Sequence changes in a minibinder against ribosomal protein L7Ae/L30e/S12e/Gadd45

The target was ribosomal protein L7Ae/L30e/S12e/Gadd45 from the Terrabacteria group.

Target sequence: MLKPLGIANSARKLVSGTDFVVDAIRSNKAKLVFLANDASDNTKKKVRDKASFYGVEIIEDFDTNSLSKEIGKKNIKAIAIIDQGFANMFKK

Starting binder sequence: SNLSPEQREYIEMLIKLGKMFINDARNKEASLGELIELVKVSAGAVKPEFVKDMVDEMKNIADNAKSYDDLIKGFESLVKKMEELLAQ

All structures and outcomes here were computed predictions, not measurements.

The first mutant carried Y10D in the binder's first helix, where Tyr10 had rested against target Lys3. Against the starting design, it lost heavily on predicted affinity. The binder docked differently, with Asp10 forming a salt bridge to target Arg12. The tyrosine may have helped hold the original orientation.

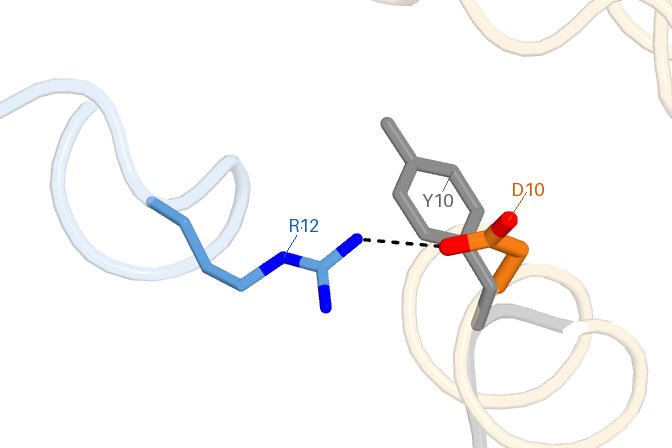
Y10D near target Arg12, with the old binder laid onto the new pose; in close-ups the old side chain is gray, the new one orange and target residues blue. Throughout, dashed lines are the polar contacts of just the one model drawn; the text follows the consensus of the predictions, so the two can differ.

The next mutant combined K16R, L17T and M20R in helix 1. Lys16 had touched target Met89 and hydrogen-bonded to its backbone, Leu17 had contacted target Phe86 and Met89, and Met20 had covered target Gly85 and Phe86. This mutant was predicted to perform far worse than the current lead, still the starting design. It could not be placed reliably. Polar groups probably suited this greasy patch poorly, though no single replacement could be blamed.

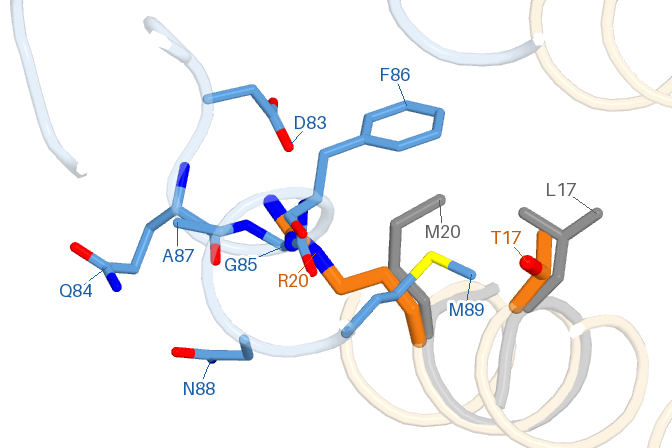
M20R and L17T laid onto the earlier pose, near target Gly85, Phe86 and Met89.

E9V replaced a helix 1 glutamate that had hydrogen-bonded to the backbone of target Met1. With it, predicted affinity fell sharply. Val9 still touched Met1, but a valine side chain cannot hydrogen-bond, which may explain the loss.

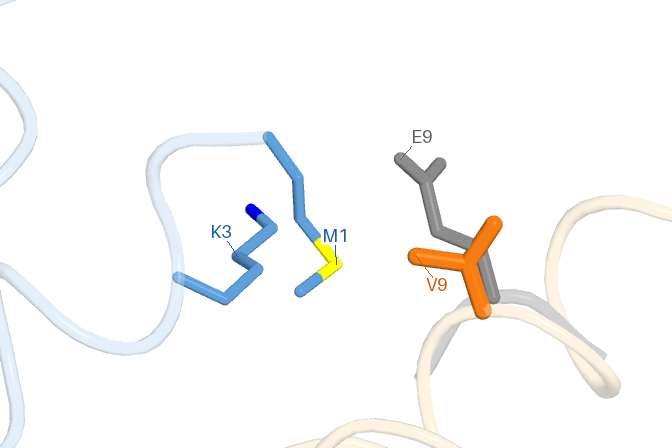
E9V beside target Met1 and Lys3.

L38F enlarged a helix 2 leucine that had leaned on target Phe86. Incorporating it greatly reduced predicted affinity. Phe38 kept that contact and also reached target Ala11 and Lys13. Extra contact need not mean a better fit: the rigid ring may have been too bulky here.

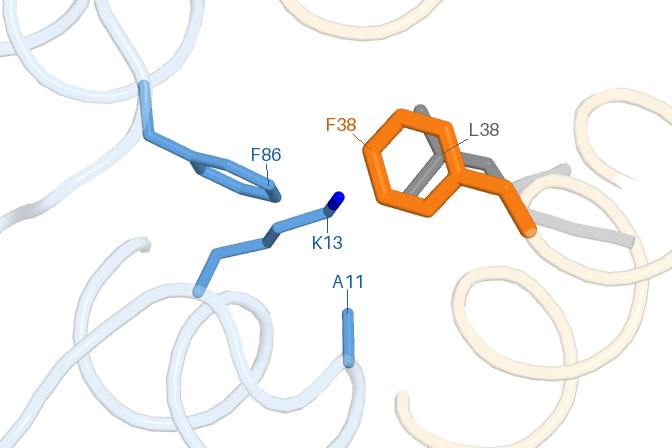
L38F among target Ala11, Lys13 and Phe86.

E9H, V41I and S42Q came together. Glu9 had bonded to target Met1, while in helix 2 Val41 had sat against target Ser10 and Ala11, and Ser42 had grazed target Ile7 and Phe86. Against the current lead, the mutant lost badly on predicted affinity. No dependable binding arrangement emerged. Losing Glu9 or crowding helix 2 could have been responsible.

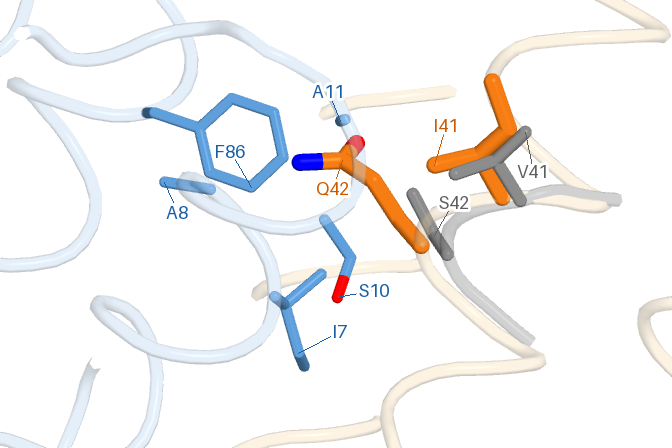
V41I and S42Q laid onto the earlier pose, near target Ile7, Ser10, Ala11 and Phe86.

L38Y returned to the leucine beside target Phe86. The mutant was predicted to perform much worse than the current lead, and its position on the target was uncertain. A second aromatic replacement faring poorly suggested that this spot favored leucine's smaller, more adaptable shape.

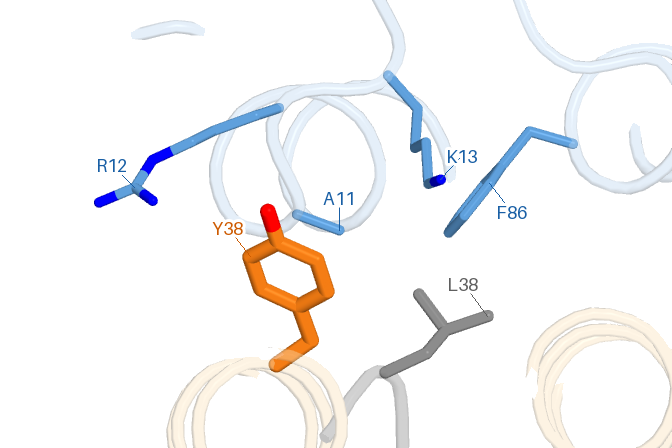
L38Y near target Ala11, Arg12, Lys13 and Phe86.

Another mutant joined Y10D, L38E and K52R. Tyr10 had touched target Lys3 and Leu38 target Phe86, while Lys52 in helix 3 had no lasting target contact. Predicted affinity dropped steeply. Binder Asp10 and Glu6 formed salt bridges with target Lys3, binder Met13 lost target Met89, and Arg52 stayed off the interface. Glu38 paired with target Lys13 but lay near the like-charged target Asp83. That repulsion and the missing leucine may have outweighed the new bridges.

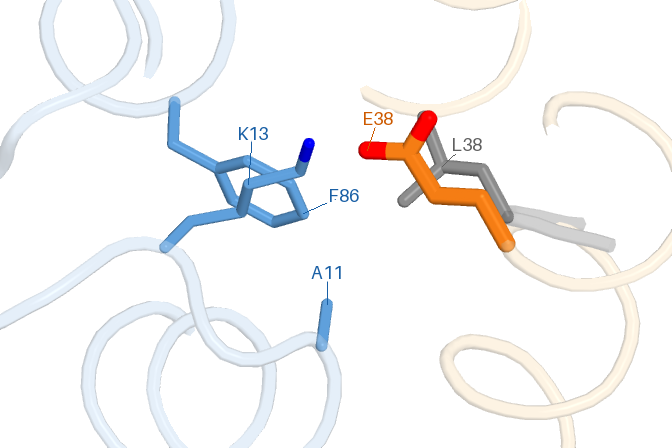
L38E among target Ala11, Lys13 and Phe86.

V46R changed a loop valine after helix 2 that had only brushed target Ile7. Incorporating it cut predicted affinity severely, and the binder found no reliable placement. A long, charged side chain was probably a poor neighbor for the nonpolar isoleucine.

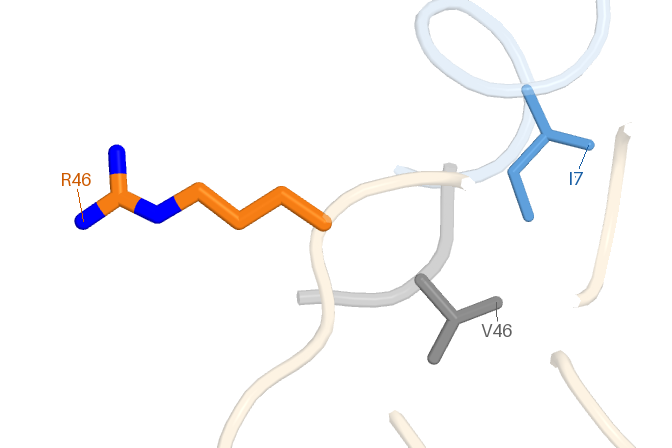
V46R laid onto the earlier pose, beside target Ile7.

Y10D was then combined with D53G and V55T. Tyr10 had contacted target Lys3, whereas Asp53 and Val55 in helix 3 had no steady contact with the target. This mutant won on predicted affinity and became the current lead, carrying all three replacements forward. Binder Asp10 and Glu6 bridged to Lys3, and binder Val46 settled against target Ile7, although binder Met13 lost target Met89. Acidic side chains suit a lysine, but Y10D alone had fared badly. The helix 3 replacements, still off the interface, may have helped indirectly; the contacts did not show how.

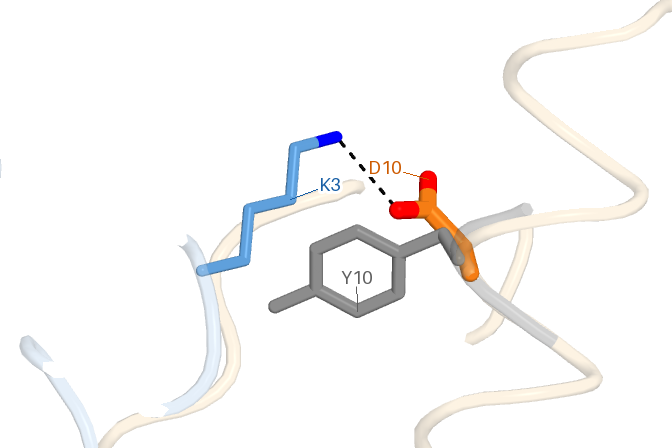
Y10D beside target Lys3.

D24K reversed the charge of a helix 1 aspartate that had made no persistent target contact. The mutant was predicted to perform better than the current lead and took its place. Lys24 formed a salt bridge with target Asp83, and binder Leu17 gained contact with target Ile7. Offering an opposite charge to Asp83 probably secured this edge of the interface.

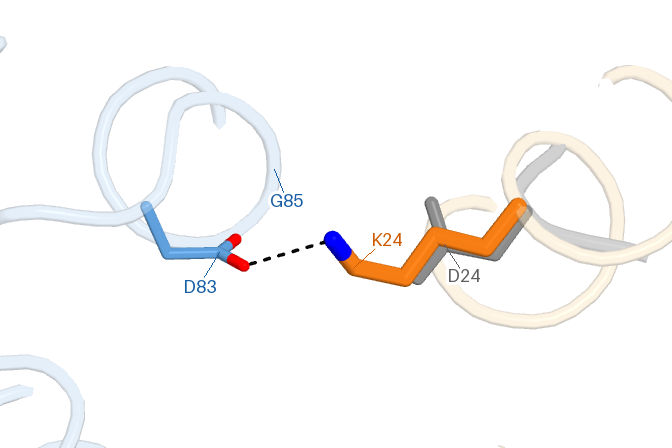
D24K near target Asp83 and Gly85.

E6P, K16T and A45M were tried together. Glu6 had bridged to target Lys3, Lys16 had held target Met89 through contact and a backbone hydrogen bond, and Ala45 in helix 2 had touched target Ile7. With these replacements, predicted affinity fell. Pro6 lost the bridge, and Thr16 touched Met89 without the hydrogen bond. Met45 spread across target Gly6, Ile7 and Ser10, while binder Leu17 and Val46 lost Ile7. The methionine may have displaced its neighbors, but the lost polar bonds were equally plausible causes.

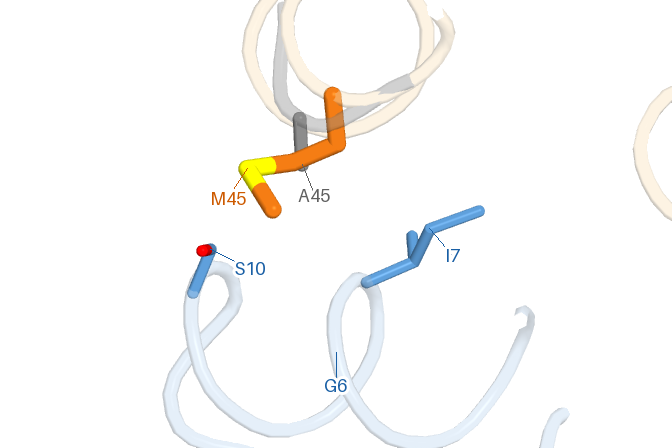
A45M against target Gly6, Ile7 and Ser10.

V41I, this time alone, slightly enlarged the valine facing target Ser10 and Ala11. Incorporating it left predicted affinity about the same, and the current lead was kept. Ile41 touched the same residues, so there seemed to be room for an extra carbon but no reward. This pointed to E9H or S42Q in the earlier triple mutant, although that had been built on a different lead.

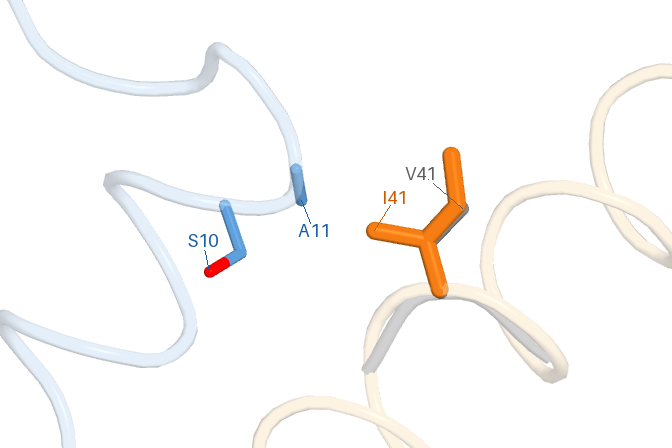
V41I against target Ser10 and Ala11.

M13F replaced the helix 1 methionine that had nestled against target Lys3, Pro4 and Ile7. Against the current lead, the mutant lost on predicted affinity. Phe13 kept Pro4 and Ile7 but not Lys3. Binder Met20 gained target Met89, yet binder Glu6 lost its bridge to Lys3, and binder Leu17 and Val46 lost Ile7. The stiff ring apparently shifted an interface that flexible methionine had fitted well.

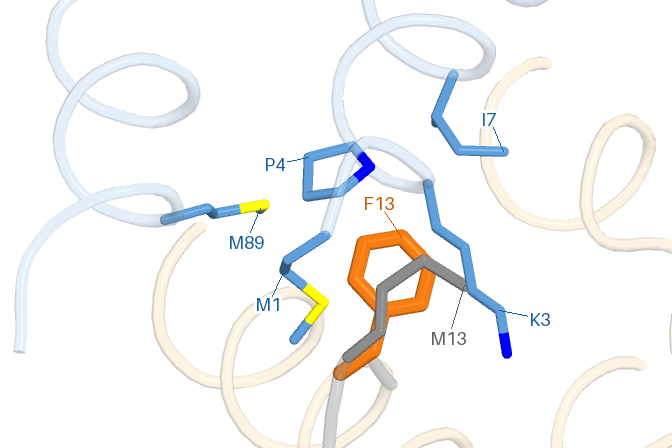
M13F among target Met1, Lys3, Pro4, Ile7 and Met89.

K16Y changed the lysine that had both touched target Met89 and bonded to its backbone. The mutant was predicted to perform worse than the current lead. Tyr16, like threonine before it, kept the contact without the hydrogen bond, suggesting that the bond mattered.

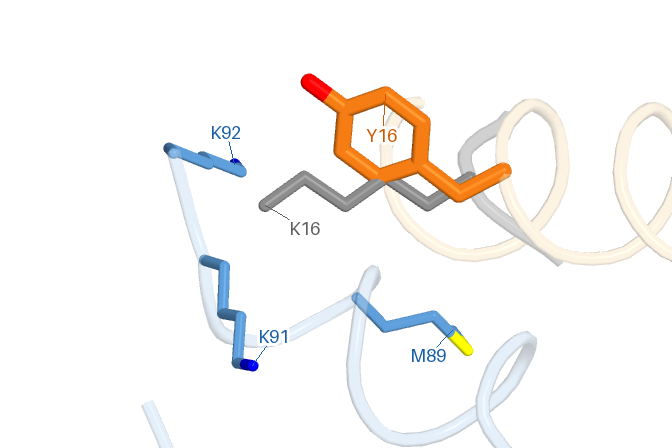
K16Y near target Met89, Lys91 and Lys92.

M13K put a charge in place of the methionine lying against target Lys3, Pro4 and Ile7. With it, predicted affinity plunged, and no trustworthy pose was found. Lysine is flexible too, but its positive tip was probably unwelcome against nonpolar residues and beside Lys3.

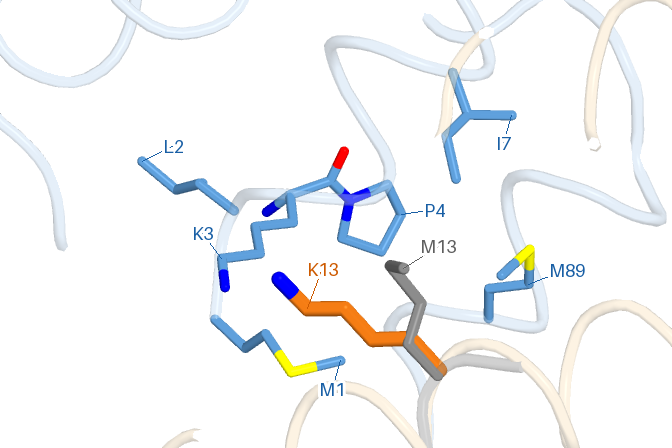
M13K laid onto the earlier pose, near target Lys3, Pro4, Ile7 and Met89.

M20Q replaced the methionine covering target Gly85 and Phe86. Incorporating it made no clear difference to predicted affinity, so it was not carried forward. Gln20 kept both contacts. A neutral side chain of similar length seemed sufficient here, even a polar one.

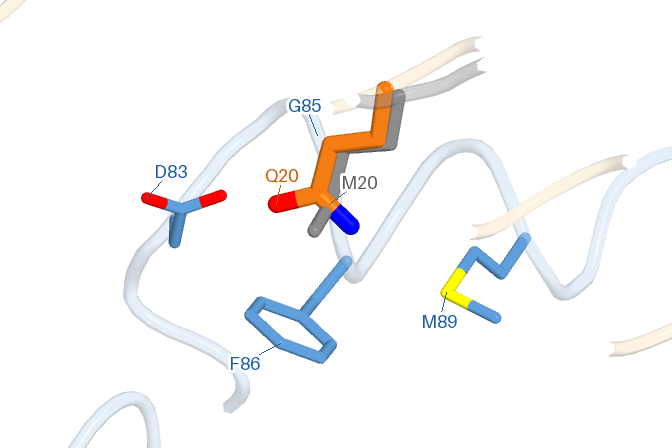
M20Q near target Asp83, Gly85, Phe86 and Met89.

K24D, A30G and V39I formed the next mutant. Lys24 had paired with target Asp83, while Ala30 in a loop and Val39 in helix 2 had no stable target contacts. It lost to the current lead by a wide margin on predicted affinity and could not be docked with confidence. Giving up the salt bridge probably hurt, but earlier leads had docked with Asp24, so the other replacements may have contributed by disturbing the binder's fold.

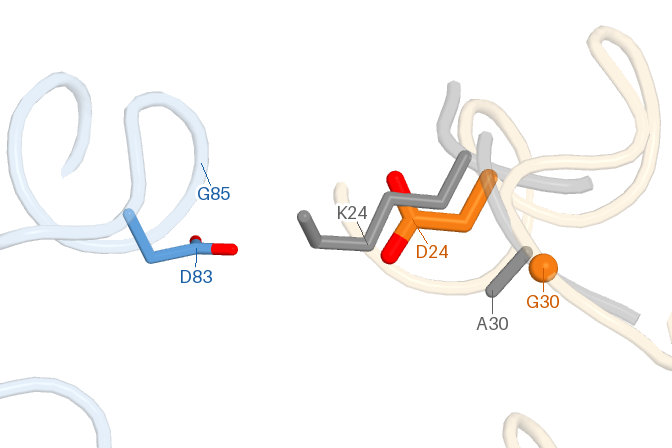
K24D and A30G, with target Asp83 and Gly85 drawn.

E9R, L38R and V46E were also combined. In the current lead, Glu9 had only skimmed target Met1, Leu38 had contacted target Phe86, and Val46 had rested on target Ile7. The mutant was predicted to perform far worse, with no convincing placement. Charges at positions 38 and 46 had accompanied losses before and plausibly spoiled nonpolar contacts again, though their effects could not be separated from that of E9R.

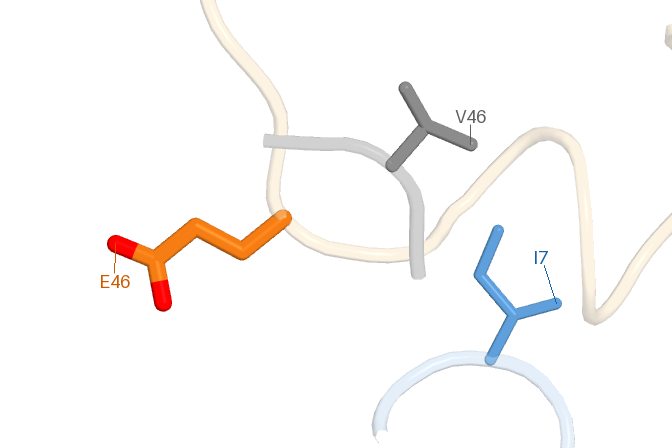
V46E laid onto the earlier pose, beside target Ile7.

The best design overall carried Y10D, D24K, D53G and V55T. It was predicted to bind far better than the starting design, with a confidently modelled interface.

Final binder sequence: SNLSPEQREDIEMLIKLGKMFINKARNKEASLGELIELVKVSAGAVKPEFVKGMTDEMKNIADNAKSYDDLIKGFESLVKKMEELLAQ

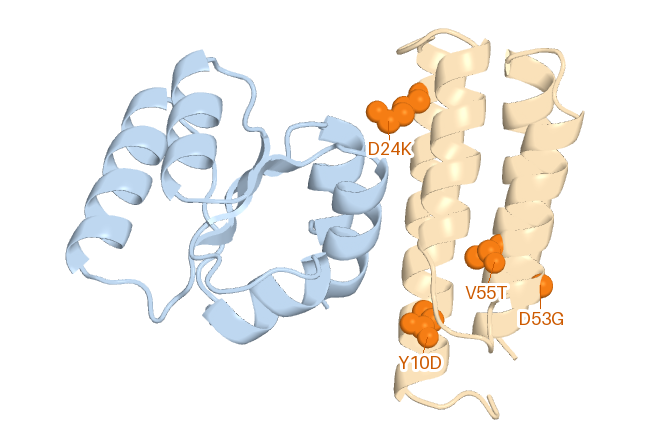
The whole final complex, with the target pale blue, the binder pale orange and side chains that differ from the start as orange spheres.

The predictions favored a nonpolar center on target Pro4, Ile7, Phe86 and Met89, covered by binder Met13, Leu17, Leu38, Ala45 and Val46. Aromatic rings at binder positions 13 and 38 fared poorly, as did every mutant with a charge at 13, 38 or 46. There was more freedom at position 41, where valine or isoleucine served, and at 20, where methionine or glutamine did.

Around that center, the predictions favored matched polar partners: binder Lys24 for target Asp83, binder Lys16 for the backbone of target Met89, and binder Glu6 and Asp10 for target Lys3. Asp10 was part of an improvement only alongside Gly53 and Thr55, so those three were best kept together. Glu9 was also safer left alone, despite its faint final contact. Added bulk or a new salt bridge was not favored when it came at the expense of the nonpolar fit.